The target is a UL30 family ribosomal protein from a Micrarchaeota archaeon, and the chain used here may be only one domain of it. Proteins of this family belong to the large ribosomal subunit.

Target sequence: MLIAIIRVRGSIGVTHKVAETMKQLHLTRKNHCVVIEETETLKGMLQKVKDYVTWGELTEETNKKISAKGKQPYRLNPPKGGFKGSIKQPYPKGALGNRKEKINDLVNRML

The binder is a nanobody, a single antibody domain that reaches its target mainly through three loops, CDR1 to CDR3. Residues in both chains are numbered sequentially along the sequences shown, not by an antibody scheme.

Starting binder sequence: EVQLVESGGGLVQAGGSLRLSCVASGITDLSPNMAWYRQPPGNERDWVATIFFPGIFYADSVKGRFTVSRDNAKNTLYLQMNSLEPEDTATYYCWDRDSGIWGQGTLVTVSS

Modelled complex:
Amino acid sequence: MLIAIIRVRGSIGVTHKVAETMKQLHLTRKNHCVVIEETETLKGMLQKVKDYVTWGELTEETNKKISAKGKQPYRLNPPKGGFKGSIKQPYPKGALGNRKEKINDLVNRML
Amino acid sequence: EVQLVESGGGLVQAGGSLRLSCVASGITDLSPNMAWYRQPPGNERDWVATIFFPGIFYADSVKGRFTVSRDNAKNTLYLQMNSLEPEDTATYYCWDRDSGIWGQGTLVTVSS
């Protein structure tokens, strides 16, 4: 199962633990996106960085579209219409954390 | 002209170990985004591990038994497989996730 992970917040004030996890995920800049297989290890990594990223299950259709951008991490545009919520609060009130299948809508607004 | 060639497969008894190699040619640097897949006989390809340097990710079924590594000087990706089980029997493929190029595979057979 493919997961898309998007960095929402920048690097100011992040702990060393968060910065190291972001480096391992290749999510070192805002609006970068990676697509990777879901595992228990990835779920643990996402919990460490949950205050800086949003993620969810990627459909085959959306994966095909984003893959056309070339190499990962994908350098996405800021989302059309914004993140539709605070970048400091979890989805659905804000932009952060697991947004399940709604990640596909966000990716498409960032292409 | 990028080519990937796997080697190191063979017959091994359960509990044994093998190290697979994937040699890349036609590139100056090994892609930072490589993976191992396997295809059990009569089944679809299953993901085994991804190296997205510096990140390394494993399928839950192989975590703790398999280790991915790379030697950039040799343009080679490795898969160290320990504590092999009959369920690990498959043709193992390396894959450059950025270019989409697959190797031809190397067969691993684990007997009980």

The site on the target combines an apolar patch with a polar, positively charged edge. Target residues L25, I36 and M45 form the greasy part, with H26 and T39 close by, while K71 and Q72 lie on a loop to one side. In the starting model, CDR2 of the binder covers much of this surface: F57 packs against L25, I36 and M45, F52 against H26 and Q72, and P54 against K23 and H26. The backbones of F52 and F53 both hydrogen-bond to H26. From CDR3, the R97 side chain hydrogen-bonds to the backbone of V35, and D98 packs on K71. In the framework, W47 packs on E37 and T39, K63 hydrogen-bonds to T41, and D60 hydrogen-bonds to the backbone of E40 despite the like charge of that residue.

Structures and outcomes alike are computed with a structure prediction model; nothing here is measured in a lab.

The first round tests R97N in CDR3. Against the target, R97N is predicted to give a poorer interface than the parent sequence, which stays in place. R97 begins with a side-chain hydrogen bond to the backbone of target V35. The model does not place N97 reliably, so its contacts cannot be read. Asparagine is shorter and uncharged, and may not replace what arginine offers here.

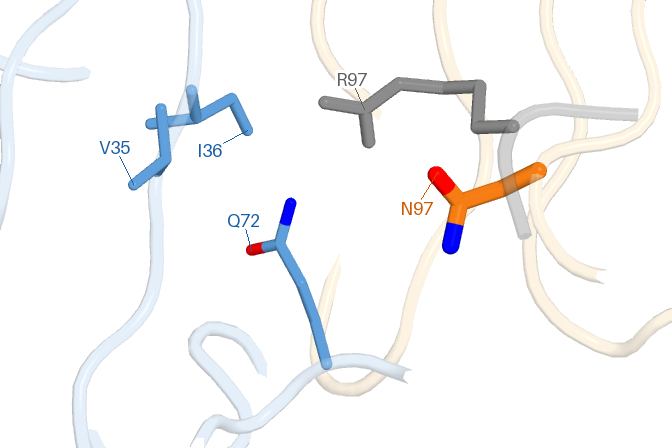
R97N laid onto the earlier design's pose, with the old side chain in gray, the new one in orange and target residues V35, I36 and Q72 in blue. Only one of the repeated predictions is pictured each time, with dashes for its possible hydrogen bonds; a bond that most other predictions lack is treated as absent in the text.

The next round pairs D29E in CDR1 with F57L in CDR2. In the D29E/F57L variant, recognition of the target is predicted to be poorer than in the parent sequence, which is kept. D29 has no steady contact with the target, whereas F57 packs on L25, I36 and M45. The variant's pose is too uncertain to show what replaces that packing. Leucine is apolar but lacks the aromatic ring, which may matter, though the pair does not separate the two effects.

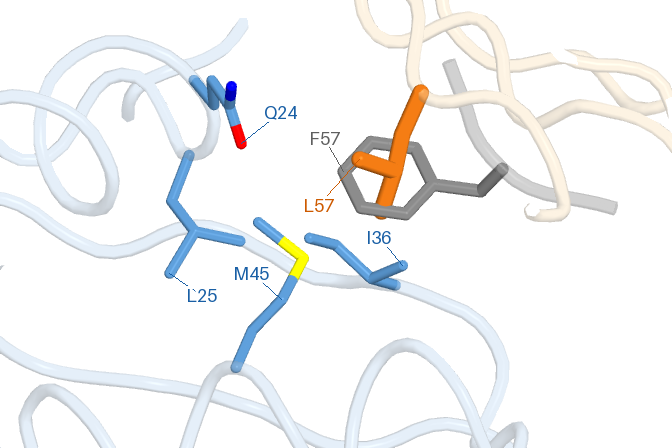
F57L, with target residues Q24, L25, I36 and M45.

F57V then takes the same position alone. Within the binder, the F57V change is predicted to decrease affinity for the target, and the parent sequence carries on. The phenylalanine's contacts with target L25, I36 and M45 are the ones at stake, and V57 gets no dependable placement. Valine is greasy but much smaller, so it probably fills less of this apolar patch.

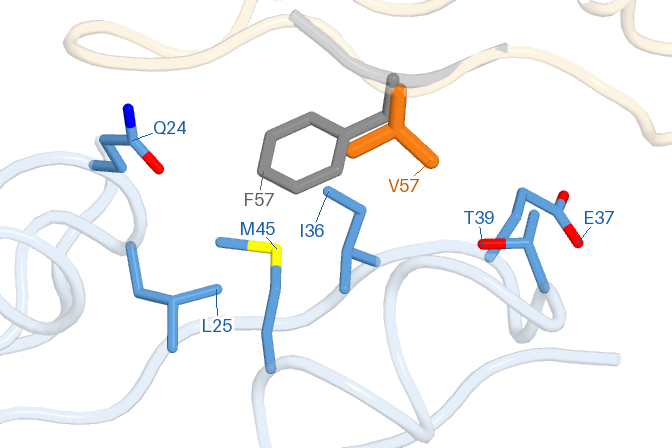
F57V laid onto the earlier design's pose, with target residues Q24, L25, I36, E37, T39 and M45.

F57P is the following substitution. There is reason to expect that F57P makes binding to the target weaker, so the parent sequence is again unchanged. The same packing on target L25, I36 and M45 is put at risk, and the model is unsure where P57 sits. Proline is small and not aromatic, so a loss of apolar cover is a plausible reason.

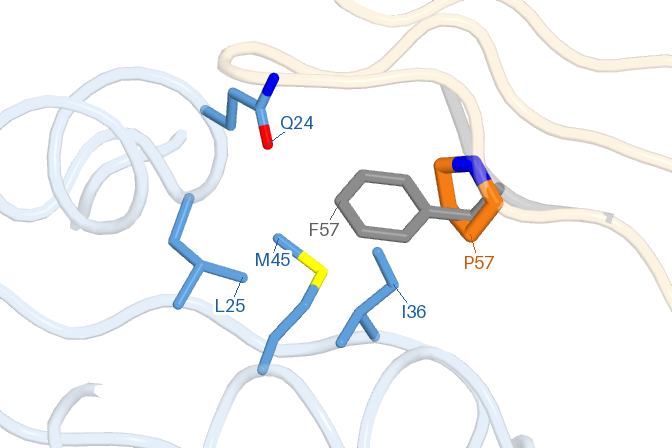
F57P laid onto the earlier design's pose, with target residues Q24, L25, I36 and M45.

Another round joins G55T and F57I, both in CDR2. For G55T/F57I, the predicted interface with the target is worse than that of the parent sequence, which remains the reference. G55 only grazes target Q24, while F57 holds its packing on L25, I36 and M45. Neither new residue is placed with confidence. Isoleucine, though apolar, is smaller than phenylalanine and has no ring; whether that or the threonine matters more is not resolved.

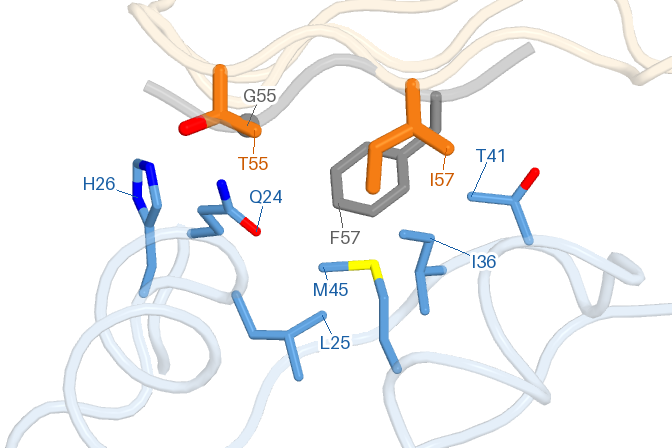
G55T/F57I, with target residues Q24, L25, H26, I36, T41 and M45.

Y58F removes a single hydroxyl group at the edge of CDR2. In the Y58F variant, recognition of the target is predicted to be poorer than in the parent sequence, which is retained. Y58 makes only marginal contact with target T39, and F58 has no reliable pose. The contacts do not explain the result.

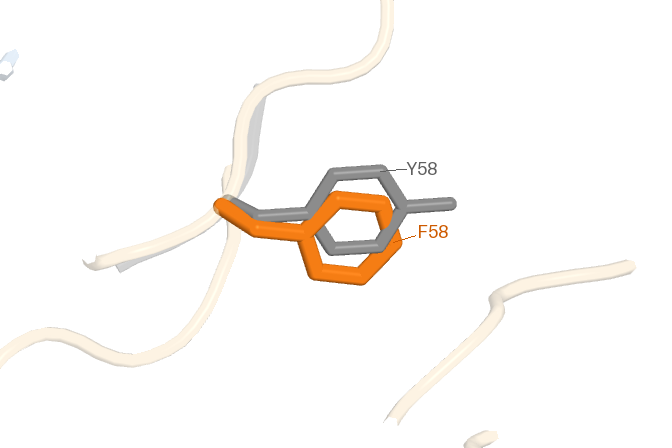
Y58F, where no target residue is close enough to be drawn.

G55L comes next, in the middle of CDR2. Within the binder, the G55L change is predicted to increase affinity for the target by a large margin, and it becomes part of the parent sequence. Where G55 only grazes Q24, L55 packs on target Q24 and M45. The pose shifts as well: F52 gains packing on L25 and I36, and F57 gains T39, while F52 gives up its backbone hydrogen bond to H26 and P54 leaves K23 and H26. The added apolar side chain probably suits the greasy part of the site.

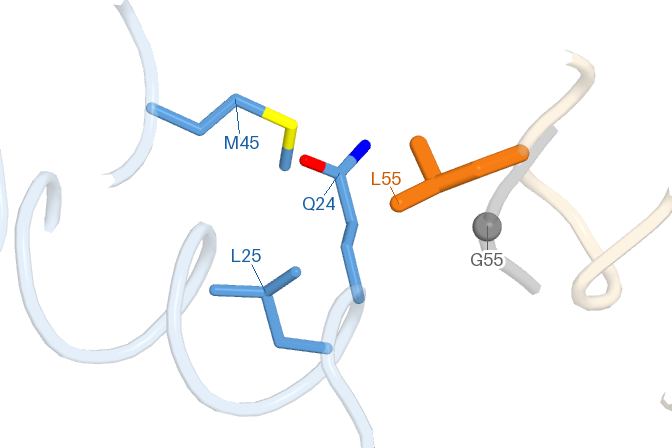
G55L, with target residues Q24, L25 and M45.

With L55 in the parent sequence, a round combines L55F and F57L. There is reason to expect that L55F/F57L makes binding to the target much weaker, and neither substitution is kept. L55 packs on target Q24 and M45, and F57 now packs on I36, T39, T41 and L42. Neither replacement has a trustworthy pose. The two sites trade an aromatic for an aliphatic side chain, so apolar character alone may not be enough; size and shape may count too.

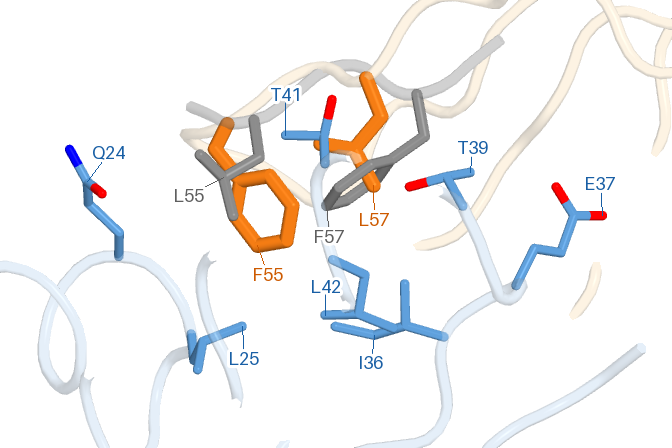
L55F/F57L, with target residues Q24, L25, I36, E37, T39, T41 and L42.

F52R puts a positive charge into CDR2. For F52R, the predicted interface with the target is far worse than that of the parent sequence, which stands. F52 packs on target L25, H26, V34 and I36, and no confident position is found for R52. A charged side chain is likely a poor match for so apolar a set of neighbors.

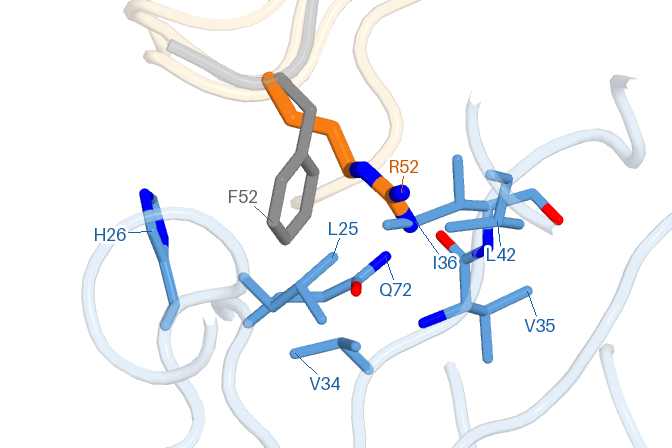
F52R laid onto the earlier design's pose, with target residues L25, H26, V34, V35, I36, L42 and Q72.

L55N and F57Y are tried together. In the L55N/F57Y variant, recognition of the target is predicted to be far poorer than in the parent sequence, which holds its place. At stake are L55's packing on target Q24 and M45 and F57's on I36, T39, T41 and L42; the model leaves the new contacts unclear. Both substitutions add polarity to a largely apolar area, a likely handicap, but their shares cannot be divided.

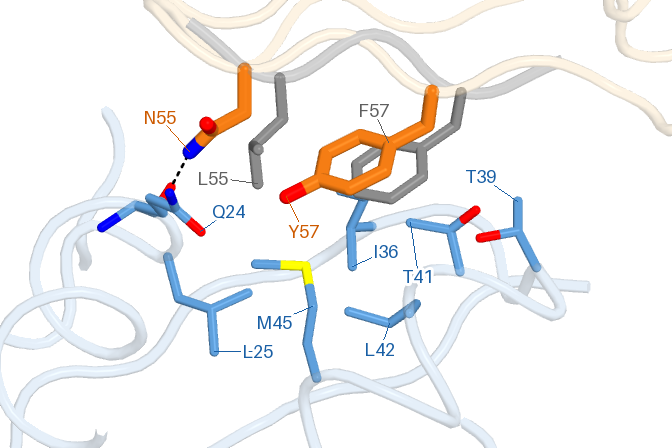
L55N/F57Y, with target residues Q24, L25, I36, T39, T41, L42 and M45.

A triple follows: F57S, Y58M and D98T. Within the binder, the F57S/Y58M/D98T change is predicted to decrease affinity for the target greatly, so the parent sequence goes forward as it is. F57 packs on target I36, T39, T41 and L42, Y58 only brushes T39, and D98 packs on K71 while its side chain hydrogen-bonds to the backbone of Q72. None of the three new residues is confidently placed. The triple gives up both an aromatic ring and a negative charge, and either loss could contribute.

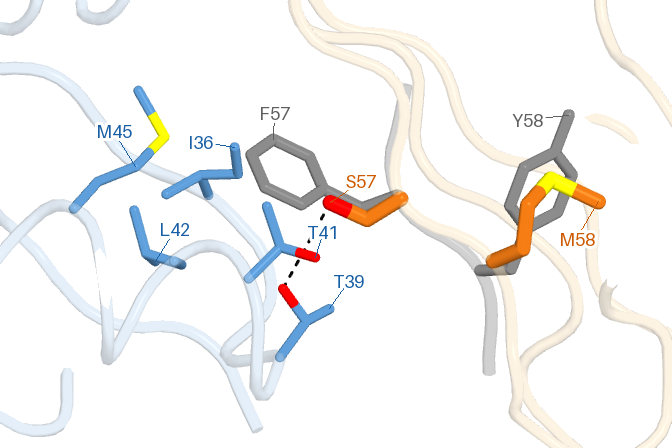
F57S and Y58M from the F57S/Y58M/D98T variant, with target residues I36, T39, T41, L42 and M45.

N33T, A35G and D98L form the next set. There is reason to expect that N33T/A35G/D98L makes binding to the target much weaker, and the parent sequence is not altered. N33 lies at the margin of target Q72, A35 has no steady contact, and D98 holds K71 and the backbone of Q72. The new pose is not reliable enough to interpret. Leucine cannot supply the negative charge that aspartate sets beside K71, a possible cause within a set that isolates none.

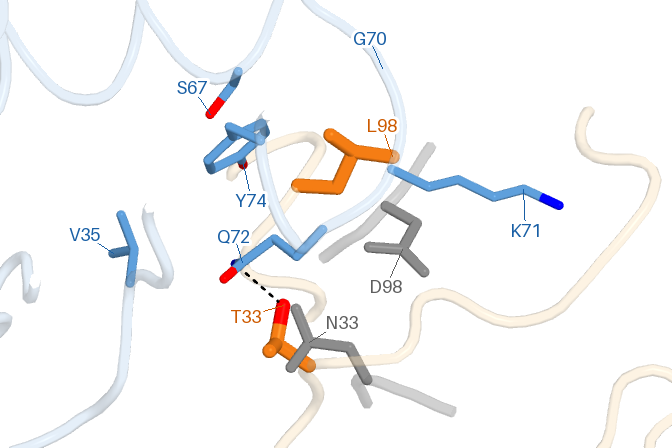
N33T and D98L from the N33T/A35G/D98L variant, with target residues V35, S67, G70, K71, Q72 and Y74.

D98Q examines that CDR3 position alone. For D98Q, the predicted interface with the target is far worse than that of the parent sequence, which keeps D98. This time the new residue is clearly placed: Q98 still packs on target K71 but loses the side-chain hydrogen bond to the backbone of Q72. Glutamine is polar but neutral, so the missing negative charge near K71 probably counts as well.

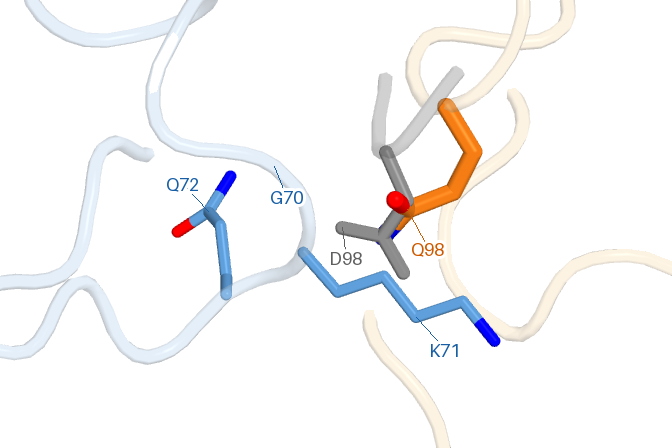
D98Q, with target residues G70, K71 and Q72.

T50S and R97T are then made together. In the T50S/R97T variant, recognition of the target is predicted to be far poorer than in the parent sequence, and neither substitution is adopted. T50 only skims target E37, while R97 packs on V35. Neither new residue has a settled pose. Threonine is shorter than arginine and carries no charge, which may hurt, although T50S is not ruled out as a contributor.

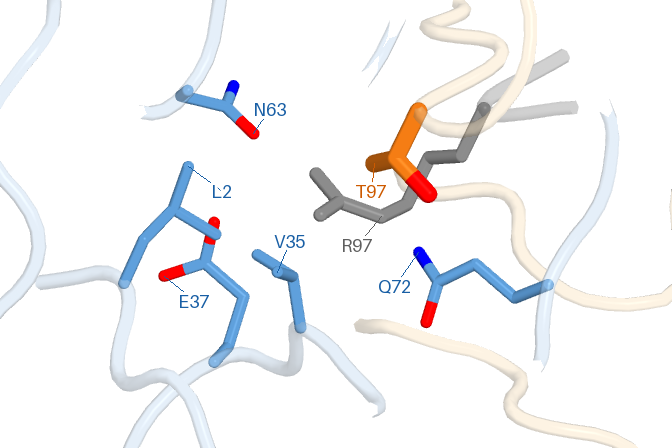
R97T from the T50S/R97T variant, with target residues L2, V35, E37, N63 and Q72.

N33Y in CDR1 is paired with G100L in CDR3. Within the binder, the N33Y/G100L change is predicted to increase affinity for the target, and both substitutions enter the parent sequence. N33 barely reaches target Q72; Y33 packs on H26 and Q72 and hydrogen-bonds to H26 and to the backbone of Q72. G100 has no steady contact, whereas L100 packs on S67. R97 also gains packing on Q72. Two larger side chains probably cover more of the target, but the pair does not show which matters more.

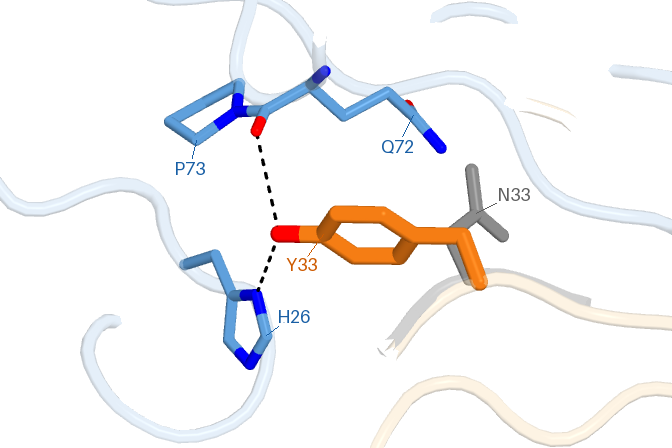
N33Y from the N33Y/G100L variant, with target residues H26, Q72 and P73.

Y33L and F57I share a round. There is reason to expect that Y33L/F57I makes binding to the target much weaker, so Y33 and F57 both stay. L33 loses the contacts with target H26 and Q72 and packs on I36 instead. I57 keeps I36 and T41 but drops T39 and L42. Around them, F52 leaves L25 and I36 and L55 leaves Q24, while T50 gains I36, P54 gains Q24 and the F52 backbone hydrogen-bonds to H26. Both aromatic rings are gone, a likely weakness that cannot be pinned on either one.

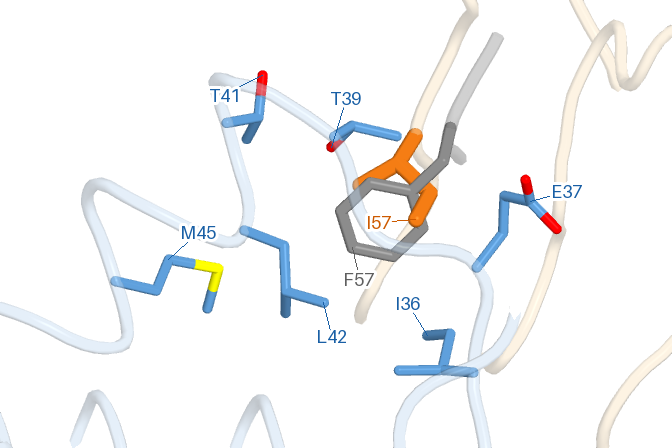
F57I from the Y33L/F57I variant, with target residues I36, E37, T39, T41, L42 and M45.

P32N, P54E and S99N touch all three loops at once. For P32N/P54E/S99N, the predicted interface with the target is better than that of the parent sequence, and all three are carried forward. N32 and N99 make no steady contact, as with the residues they replace, and E54 only grazes target H26. F52 gains packing on Q72 and F53 on H26, yet Y33 loses its packing on H26 and its hydrogen bonds to H26 and the Q72 backbone. This mixed exchange does not explain the gain.

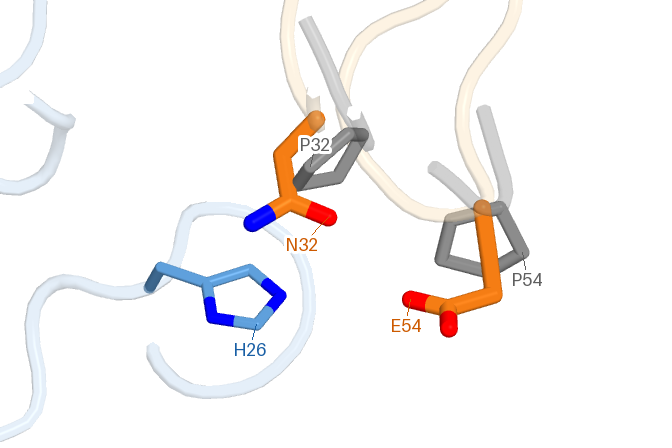
P32N and P54E from the P32N/P54E/S99N variant, with target residue H26.

F53H, F57W and Y58H change three aromatic positions in CDR2. In the F53H/F57W/Y58H variant, recognition of the target is predicted to be far poorer than in the parent sequence, which is left untouched. H53 keeps target H26 but loses Q72. W57 retains I36, T39 and T41 and gains a hydrogen bond to T39, but loses L42. H58 no longer touches T39, and F52 gains packing on H26. The bulkier tryptophan and more polar histidines may fit less well, but the round does not isolate a cause.

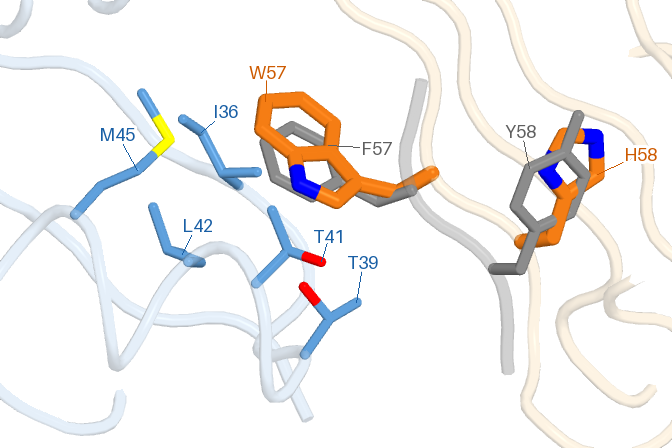
F57W and Y58H from the F53H/F57W/Y58H variant, with target residues I36, T39, T41, L42 and M45.

The best design overall is therefore the parent sequence carrying P32N, N33Y, P54E, G55L, S99N and G100L. Its computed interface is far better than that of the starting binder, and its pose is modelled with confidence.

Final binder sequence: EVQLVESGGGLVQAGGSLRLSCVASGITDLSNYMAWYRQPPGNERDWVATIFFELIFYADSVKGRFTVSRDNAKNTLYLQMNSLEPEDTATYYCWDRDNLIWGQGTLVTVSS

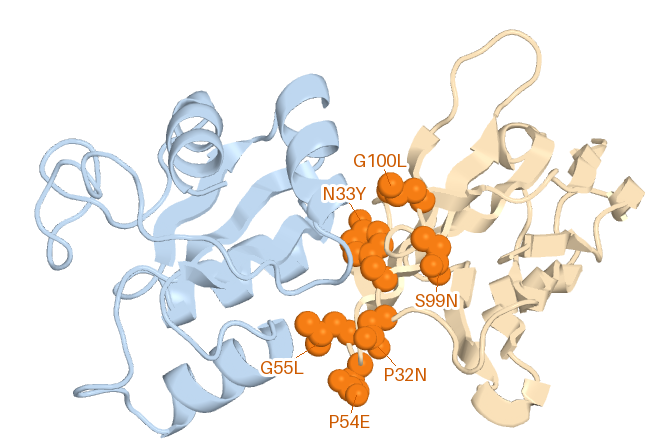
The whole final complex, with the target in pale blue, the binder in pale orange and the side chains that differ from the start as orange spheres.

What the predictions favor is a CDR2 that lays apolar side chains over the greasy patch. In the final model, F52 packs on target L25, V34, I36 and Q72, L55 on Q24 and M45, and F57 on I36, T39, T41 and L42. Position 55 wants leucine, the one substitution there tested alone; threonine, phenylalanine and asparagine appear only in losing combinations. Position 57 wants phenylalanine: valine and proline lose on their own, and leucine, isoleucine, serine, tyrosine and tryptophan lose in company. Position 52 should stay apolar, since arginine is predicted to be very costly.

CDR3 needs its two charges. D98 packs on target K71, and even glutamine, which keeps that packing, fares far worse. R97 packs on V35 and hydrogen-bonds to N63 and Y74; asparagine loses alone, and threonine loses alongside T50S. Y58 is also best kept, since removing just its hydroxyl is unfavorable, though its contacts do not say why.

Other lessons are looser. Y33 and L100 help as a pair, and N32, E54 and N99 as a trio, so no single member has earned the credit. F53 packs on H26 and Q72, but histidine there is tested only alongside other changes. W47, on E37 and T39, and Y37, hydrogen-bonded to E37, are never varied; leaving them alone is the cautious choice. Above all, the predictions advise against shrinking F57, placing a charge at position 52, or neutralizing D98.